The target is a WSD1 family O-acyltransferase from Rhizobium, possibly a single domain of it. The site is a largely nonpolar surface of helices and loops with charged residues along one edge, and the binder is a 112-residue nanobody.

Target sequence: MDEDRFKQNLVKLLQGMILPMPVKPESVERVRAVRDILRRKYKLSRLEASFTAAALFGFLGPYYAIEVCLTSRYDDDLEAPDEQCEPVKVIKRRREQAATLVTLLEISAAEAKEVISRIRPTASNWKPSLRKPKWHGQQTVSVE

Starting nanobody: EVQLVESGGGLVQAGGSLRLSCVASGITLEGRSLAWYRQPPGNERDWVATIMVSFTLYADSVKGRFTVSRDNAKNTLYLQMNSLEPEDTATYYCWDAYRRIWGQGTLVTVSS

The predicted pose of the binder on its target:
């Protein structure tokens, strides 16, 4: 993406106040995994990918989500990971994360919703991936 | 008890200058992304400017006329407004991106 176009999209994000509430990420590794997936999928610069990943955790600035992992200084200001929240809050959070992707990356709402459902940026205990999740239950192994 | 308190608003003639202040208590402003928004009479709240650690962003309508800065020692965010126009008339609000909290606002009236 053109750097000026990404900056214009940041302005749109700010004008619309489009961001989820800030969430303490499970780990630095999780923030990096989300960033790297977005960078590869959308061919973003390092700065653009860092900004976008941080925004999915509710932070304005490319390094803030990682900084938050490295200190307890902000813990009282932050929401809990998805697994520790009421389902209604998680639904709202994911909608805001999808809207963030639509605004910053200029992708469709349908694509943004699918990417968020697979990456699950603010989850814990799950490795972020664009791969289709493996089902529990009676699904055959060959289906994936 | 986190609070943001704006001050420095008032009546000013077109072409004039004014400096707004936002003093924070209960949080430290250093290292945070902070913004100014404004609400013109009878209109929706509009984004004015955002200061981050690395850079500052301005709305097109205020570029070159307004400057955001912070004084970490005083825990204060500033908005320097120059070459004011009647359309800059609004209540100006300080906003903290981390806590998603607003100040009470300070009224700026620009007369022609």
């Amino acid at each position: 993406m053109d750097e000026d176009r990404f900056k214009q999209n940041l302005v749109k994000l700010l004008q619309g106040m489009i961001l989820p509430m800030p969430v303490k990420p499970e780990s630095v590794e999780r923030v990096r995994a989300v960033r790297d997936i977005l960078r590869r999928k959308y061919k973003l610069s390092r700065l653009e990918a860092s900004f976008t990943a941080a925004a999915l955790f509710g932070f304005l600035g490319p390094y803030y989500a990682i900084e938050v992992c490295l200190t307890s200084r902000y813990d009282d200001d932050l929401e809990a990971p998805d697994e520790q929240c009421e389902p209604v809050k998680v639904i709202k959070r994911r909608r805001e994360q999808a809207a963030t992707l639509v605004t910053l990356l200029e992708i469709s709402a349908a694509e943004a919703k699918e990417v968020i459902s697979r990456i699950r940026p603010t989850a814990s205990n799950w490795k972020p991936s664009l791969r289709k999740p493996k089902w529990h239950g009676q699904q055959t192994v060959s289906v994936e | 008890e986190v609070q943001l308190v704006e001050s420095g608003g008032g009546l000013v003639q077109a072409g004039g200058s004014l400096r707004l202040s936002c003093v924070a208590s209960g949080i430290t402003l250093e290292g945070r992304s902070l913004a100014w928004y404004r609400q013109p009479p009878g209109n929706e709240r509009d984004w004015v400017a955002t200061i981050m650690v690395s850079f500052t962003l301005y709305a097109d309508s205020v570029k070159g006329r307004f400057t955001v800065s912070r004084d970490n020692a005083k825990n204060t965010l500033y908005l320097q407004m120059n070459s004011l126009e009647p359309e800059d008339t609004a209540t100006y609000y300080c906003w903290d991106a981390y806590r998603r909290i607003w100040g009470q606002g300070t009224l700026v009236t620009v007369s022609s």

Every structure and outcome here, and so every claim about binding, is computed rather than measured. Numbering is sequential along each chain and follows no antibody scheme. Residues belong to the nanobody unless marked as the target's. Each mutant is compared with the parent sequence, the best design up to that point.

Problem: What happens when S33Y, M52Y, Y98V and R99E are made together in the starting nanobody?

Solution: The mutant ranks far lower and cannot be placed reliably on the target. In the parent, CDR1's S33 hydrogen-bonds to target L60 and Y64, M52 touches target F51, and Y98 lies among target F59, Y64 and Y74. R99 forms a salt bridge with target D77, which glutamate would probably repel. No single swap can be blamed.

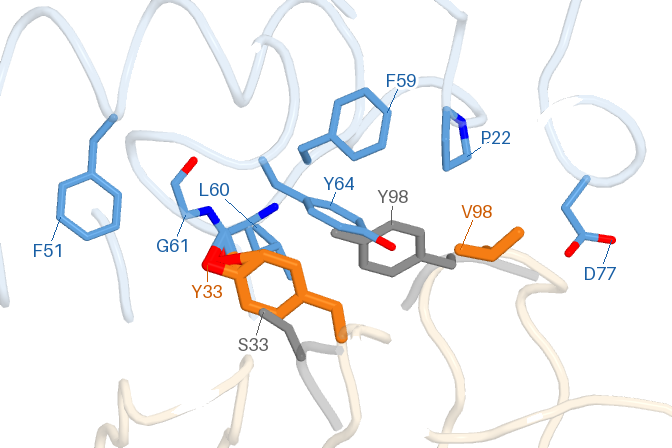
Y98V and S33Y near target F59, L60 and Y64, with old side chains gray, new ones orange and target residues blue. Only one of the repeated predictions is pictured each time, with dashes for its possible hydrogen bonds; the text follows the consensus of the predictions, so the two can differ.

Problem: How do G31S, T50S, F55P and R100N fare?

Solution: The calculation strongly disfavors them and finds no dependable binding geometry. G31 only grazes the target, but CDR2's T50 and F55 cover target L14 and F51. In CDR3, R100 lies along a target loop and hydrogen-bonds to the backbone of its P20 and G58. Asparagine may be too short to do the same.

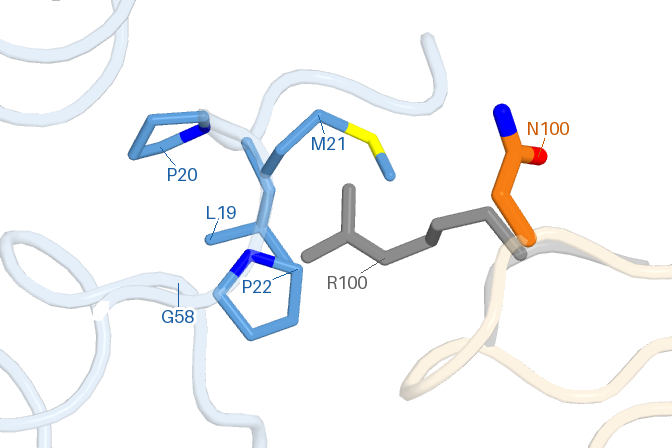
R100N near target P20, M21 and G58, with the mutant laid onto the parent's pose.

Problem: What does the pair T50K and R100T do?

Solution: It scores far below the parent, with its position on the target uncertain. Lysine would bring a charge up to the oily target L14, while threonine lacks arginine's reach toward the target backbone. Either could be costly.

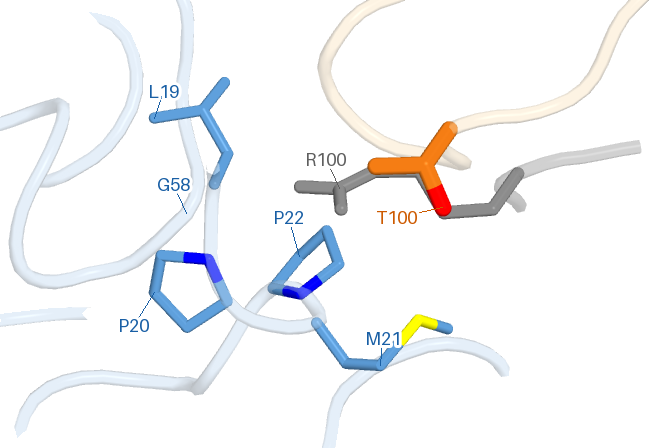
R100T beside target L19, P20, M21, P22 and G58.

Problem: What follows from R32T, S33L, Y98V and R100Y?

Solution: These swaps are expected to hurt badly, and no trustworthy complex emerges. They remove R32's salt bridge to target D77, the hydroxyl of S33, the ring of Y98 and the hydrogen-bonding tip of R100. That is too much at once to assign a cause.

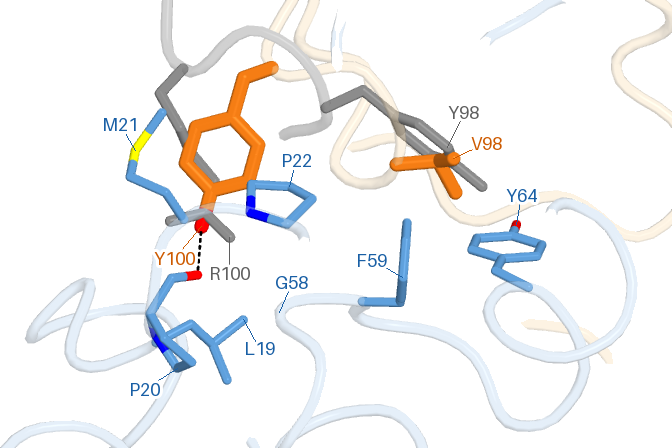
R100Y and Y98V near target P20, G58, F59 and Y64.

Problem: How does the design respond to I27D, M52F and V53P?

Solution: The mutant is favored by the calculation and becomes the parent sequence. Where I27 had no steady partner, D27 forms a salt bridge with target R73 and a hydrogen bond with target Y74. F52 keeps target F51 and also reaches target L60. P53 gives up valine's contacts with target Y64, but R32 now leans on that ring and pairs with target E67. The added charge pairing and nonpolar cover plausibly outweigh the losses.

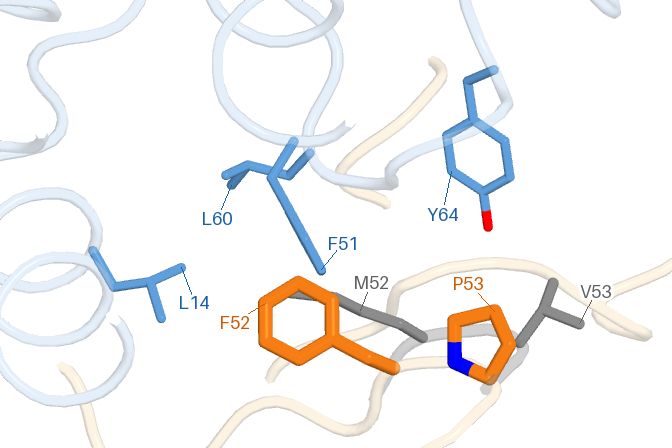
M52F and V53P near target F51, L60 and Y64.

Problem: What do the CDR1 swaps G26A and S33G bring?

Solution: They rank lower than the parent. A26 gains a backbone hydrogen bond to target R73. G33 keeps its backbone bond to target Y64 but, lacking a side chain, loses the hydrogen bond to target L60. This suggests that the serine hydroxyl is useful.

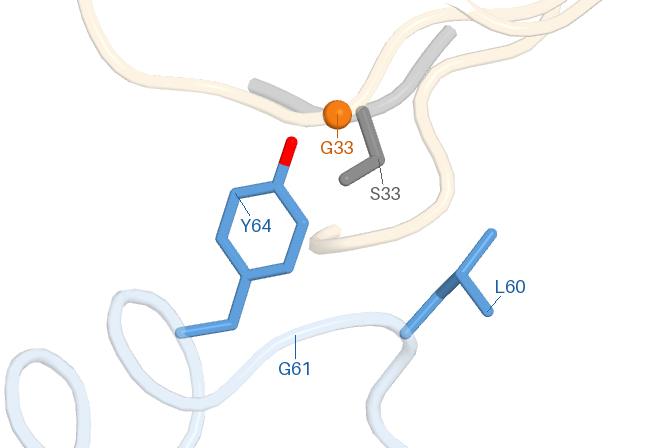
S33G beside target L60, G61 and Y64.

Problem: What is the effect of D27I, F52M, S54D and R99K?

Solution: The combination scores below the parent. Restoring I27 removes the links to target R73 and Y74, and R32 loses target E67, which may explain the drop. M52 retains phenylalanine's partners, K99 keeps the salt bridge to target D77, and D54 only brushes target Y63.

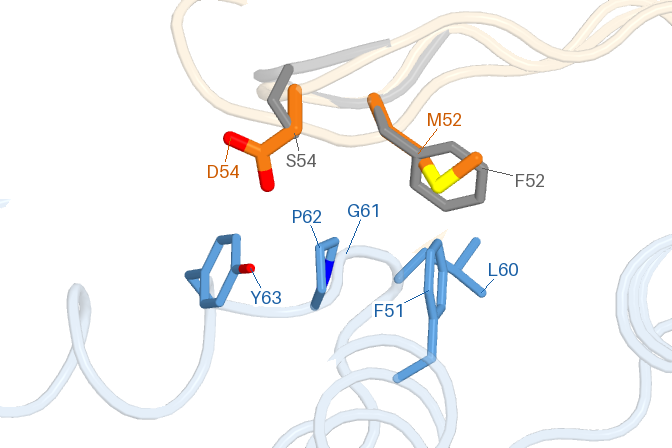
F52M and S54D near target F51, L60 and Y63, with the parent laid onto the mutant's pose.

Problem: How do S33F, F55K and W95F compare with the parent?

Solution: They rank far lower, and the model cannot settle on a placement. Phenylalanine cannot make S33's side-chain hydrogen bond and may crowd the site. Lysine at 55 would put a positive charge near target K7, L10 and F51, while F95 offers a smaller ring to target M17 and L60.

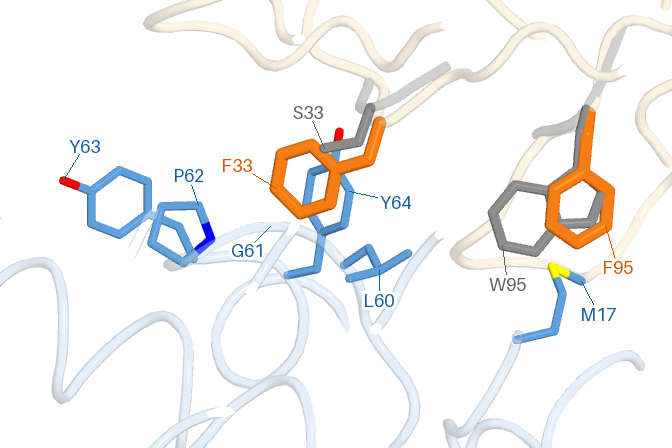
S33F and W95F near target M17, L60 and Y64, with the mutant laid onto the parent's pose.

Problem: What comes of R32H, F55V and R100I?

Solution: The calculation disfavors this mutant by a wide margin. H32 makes a backbone hydrogen bond to target Y64 but loses the salt bridge to target E67. V55 touches target K7 and no longer reaches target L10 or F51. I100 still meets target P22, but its hydrocarbon side chain cannot hydrogen-bond to target P20.

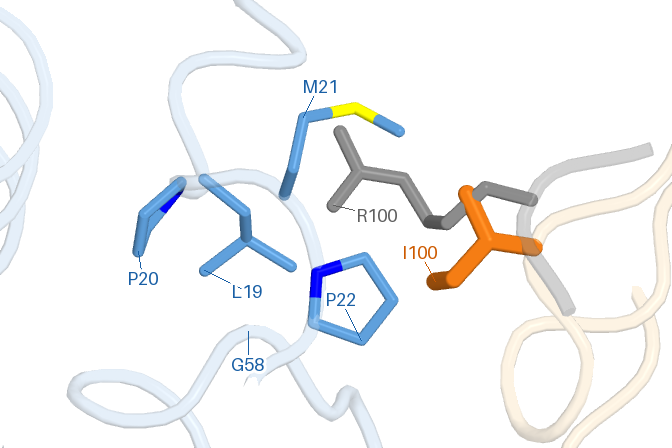
R100I beside target P20, M21 and P22.

Problem: What happens with S33N and T50I?

Solution: The pair is expected to hurt. N33 reproduces serine's contacts with target L60 and Y64, and I50 rests on target L14 as threonine does. The contacts do not explain the decline.

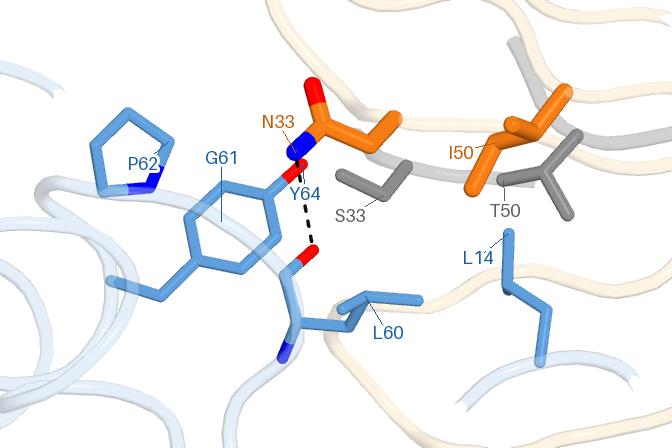
S33N and T50I near target L14, L60 and Y64.

Problem: How do the CDR3 swaps A97K and R100N perform?

Solution: They score far below the parent. K97 keeps target L60, extends to target L19 and hydrogen-bonds to the backbone of target P20. N100 loses that same bond and trades target P22 for M21, while W95 loses target L60. Lysine at 97 appears to be a poor stand-in for arginine at 100.

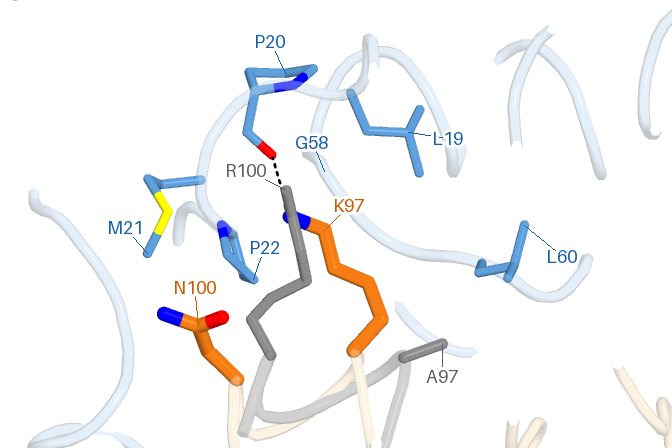
A97K and R100N near target L19, P20, M21 and L60.

Problem: Where do F55V, L57A and R99K leave the design?

Solution: It ranks much lower, with no reliable docking. In the parent, F55 and L57 together cover target K7, L10, V11 and F51. Shrinking both probably uncovers this patch, although the milder change opposite target D77 is not tested separately.

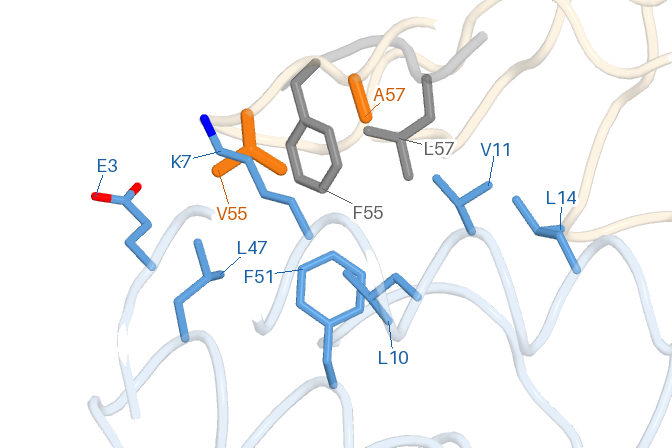
F55V and L57A near target K7, L10, V11 and F51.

Problem: What results from F52Y, Y98F, R99F and R100K?

Solution: The set is heavily disfavored by the calculation. F98 keeps all of tyrosine's partners, but Y52 loses target L60 and F99 cannot form the salt bridge with target D77. K100 preserves the positive charge yet loses the bond to target P20, hinting that charge alone is not enough there.

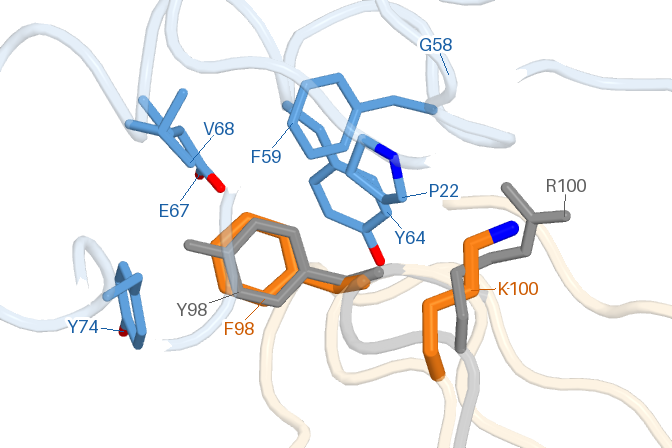
Y98F and R100K near target P22, F59, Y64 and Y74.

Problem: What do E30S and Y98I do?

Solution: This mutant scores above the parent and replaces it. Neither residue at 30 has a steady target contact, and I98 meets the same target F59, Y64, V68 and Y74 as tyrosine. Branched isoleucine may fit this nonpolar cluster well, but the contacts do not account for the gain, and either swap could be responsible.

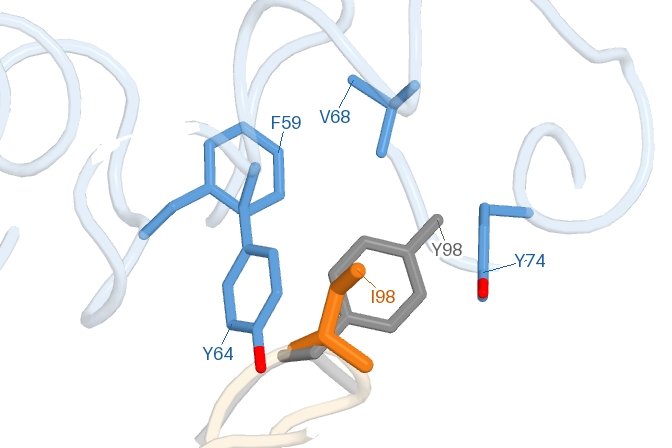
Y98I among target F59, Y64, V68 and Y74.

Problem: What is the outcome of F52M, F55L, I98Y and R99K?

Solution: They are expected to hurt. M52 loses target L14, L55 loses target L10 and F51, and Y98 loses target Y64. K99 maintains the salt bridge to target D77 and avoids arginine's close approach to the like-charged target R73. Thinner nonpolar contact is a plausible reason for the setback.

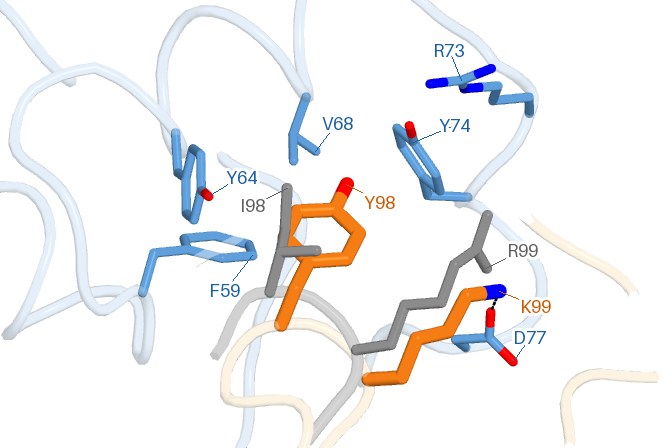
I98Y and R99K near target F59, Y64, R73 and D77.

Problem: How does a mutant with S33I, F52L and I98M fare?

Solution: It ranks far below the parent. I33 touches target L60 but loses serine's hydrogen bonds to target L60 and Y64. L52 keeps target F51 without L14, and M98 loses target Y64 and V68. Both polar and nonpolar contacts suffer, so the cause is not isolated.

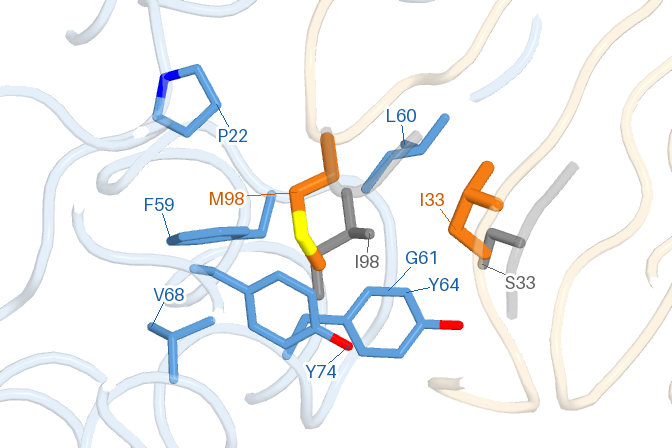
I98M and S33I near target F59, L60, Y64 and V68.

Problem: What happens on combining T50I, F52L, A97N and R99K?

Solution: The calculation favors the mutant, which becomes the parent sequence. Where A97 only skims target L60, N97 hydrogen-bonds to the backbone of target G58 and L60 and lies against target F59. I50 adds target L60 to L14, L52 trades target L14 for L60, and K99 holds target D77 without crowding target R73. F55 loses target K7 and L10. The other three swaps each appeared in lower-ranked mutants, so A97N is an appealing explanation, but it is never tested alone.

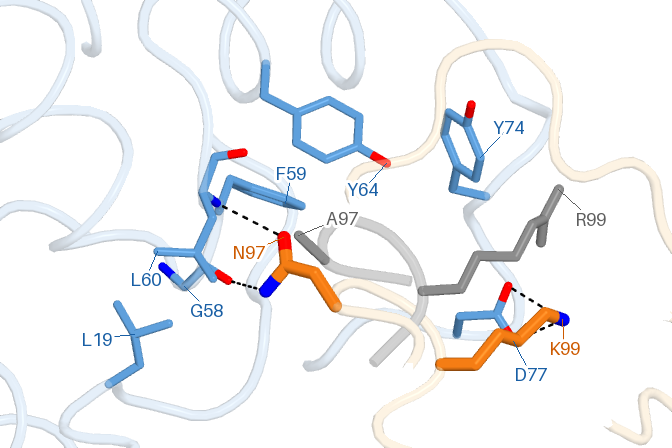
A97N and R99K near target G58, F59, L60 and D77.

Problem: What do G31I and W95L do to the interface?

Solution: The pair scores below the parent. I31 finds no steady partner where glycine grazes target Y64, and T28 loses its backbone bond to target R73. W95 spans target M17 and L60, whereas L95 hardly reaches M17. Losing the broad ring probably contributes.

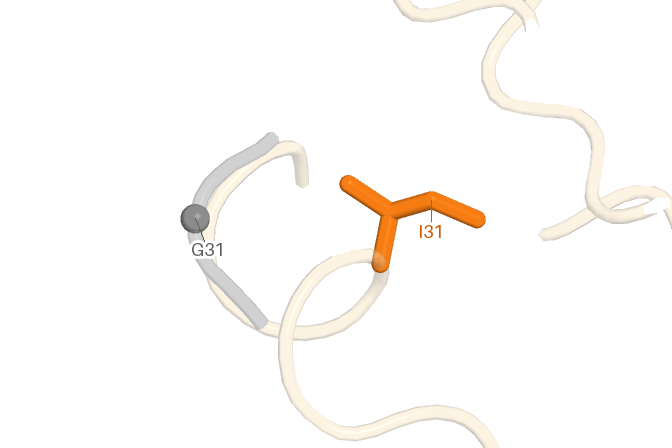
G31I, with the parent laid onto the mutant's pose and no target residue close enough to be drawn.

The best design carries I27D, E30S, T50I, M52L, V53P, A97N, Y98I and R99K. It ranks far higher than the start, and its interface is predicted with confidence.

Final nanobody: EVQLVESGGGLVQAGGSLRLSCVASGDTLSGRSLAWYRQPPGNERDWVAIILPSFTLYADSVKGRFTVSRDNAKNTLYLQMNSLEPEDTATYYCWDNIKRIWGQGTLVTVSS

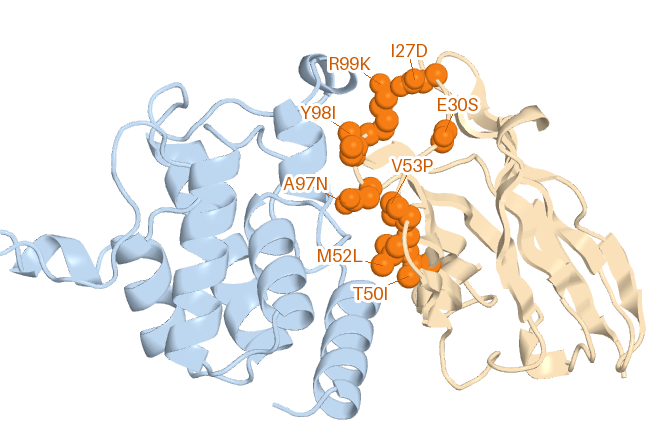
The final complex, with the target pale blue, the nanobody pale orange and side chains that differ from the start as orange spheres.

The predictions favor broad nonpolar cover of this target. I50, L52, F55 and L57, with framework W47, cover target L10, V11, L14, F51 and L60. Y37, W95 and W102 meet target M17, and I98 sits among target F59, Y64 and Y74.

They also favor polar groups that reach the target's exposed backbone: a small serine at 33 for target L60, asparagine at 97 for target G58 and L60, and arginine at 100 for target P20 and G58. A positive residue at 99 suits target D77. D27 arrives in a favored mutant but has no steady contact in the final model, so its role is uncertain.

The changes to avoid are replacing S33, especially with a bulky side chain, replacing R100, giving up the rings of F55 or W95, and removing the positive charge at 99. Every mutant with one of these changes ranks lower, though each also carries other swaps, so these lessons are inferences from the pattern.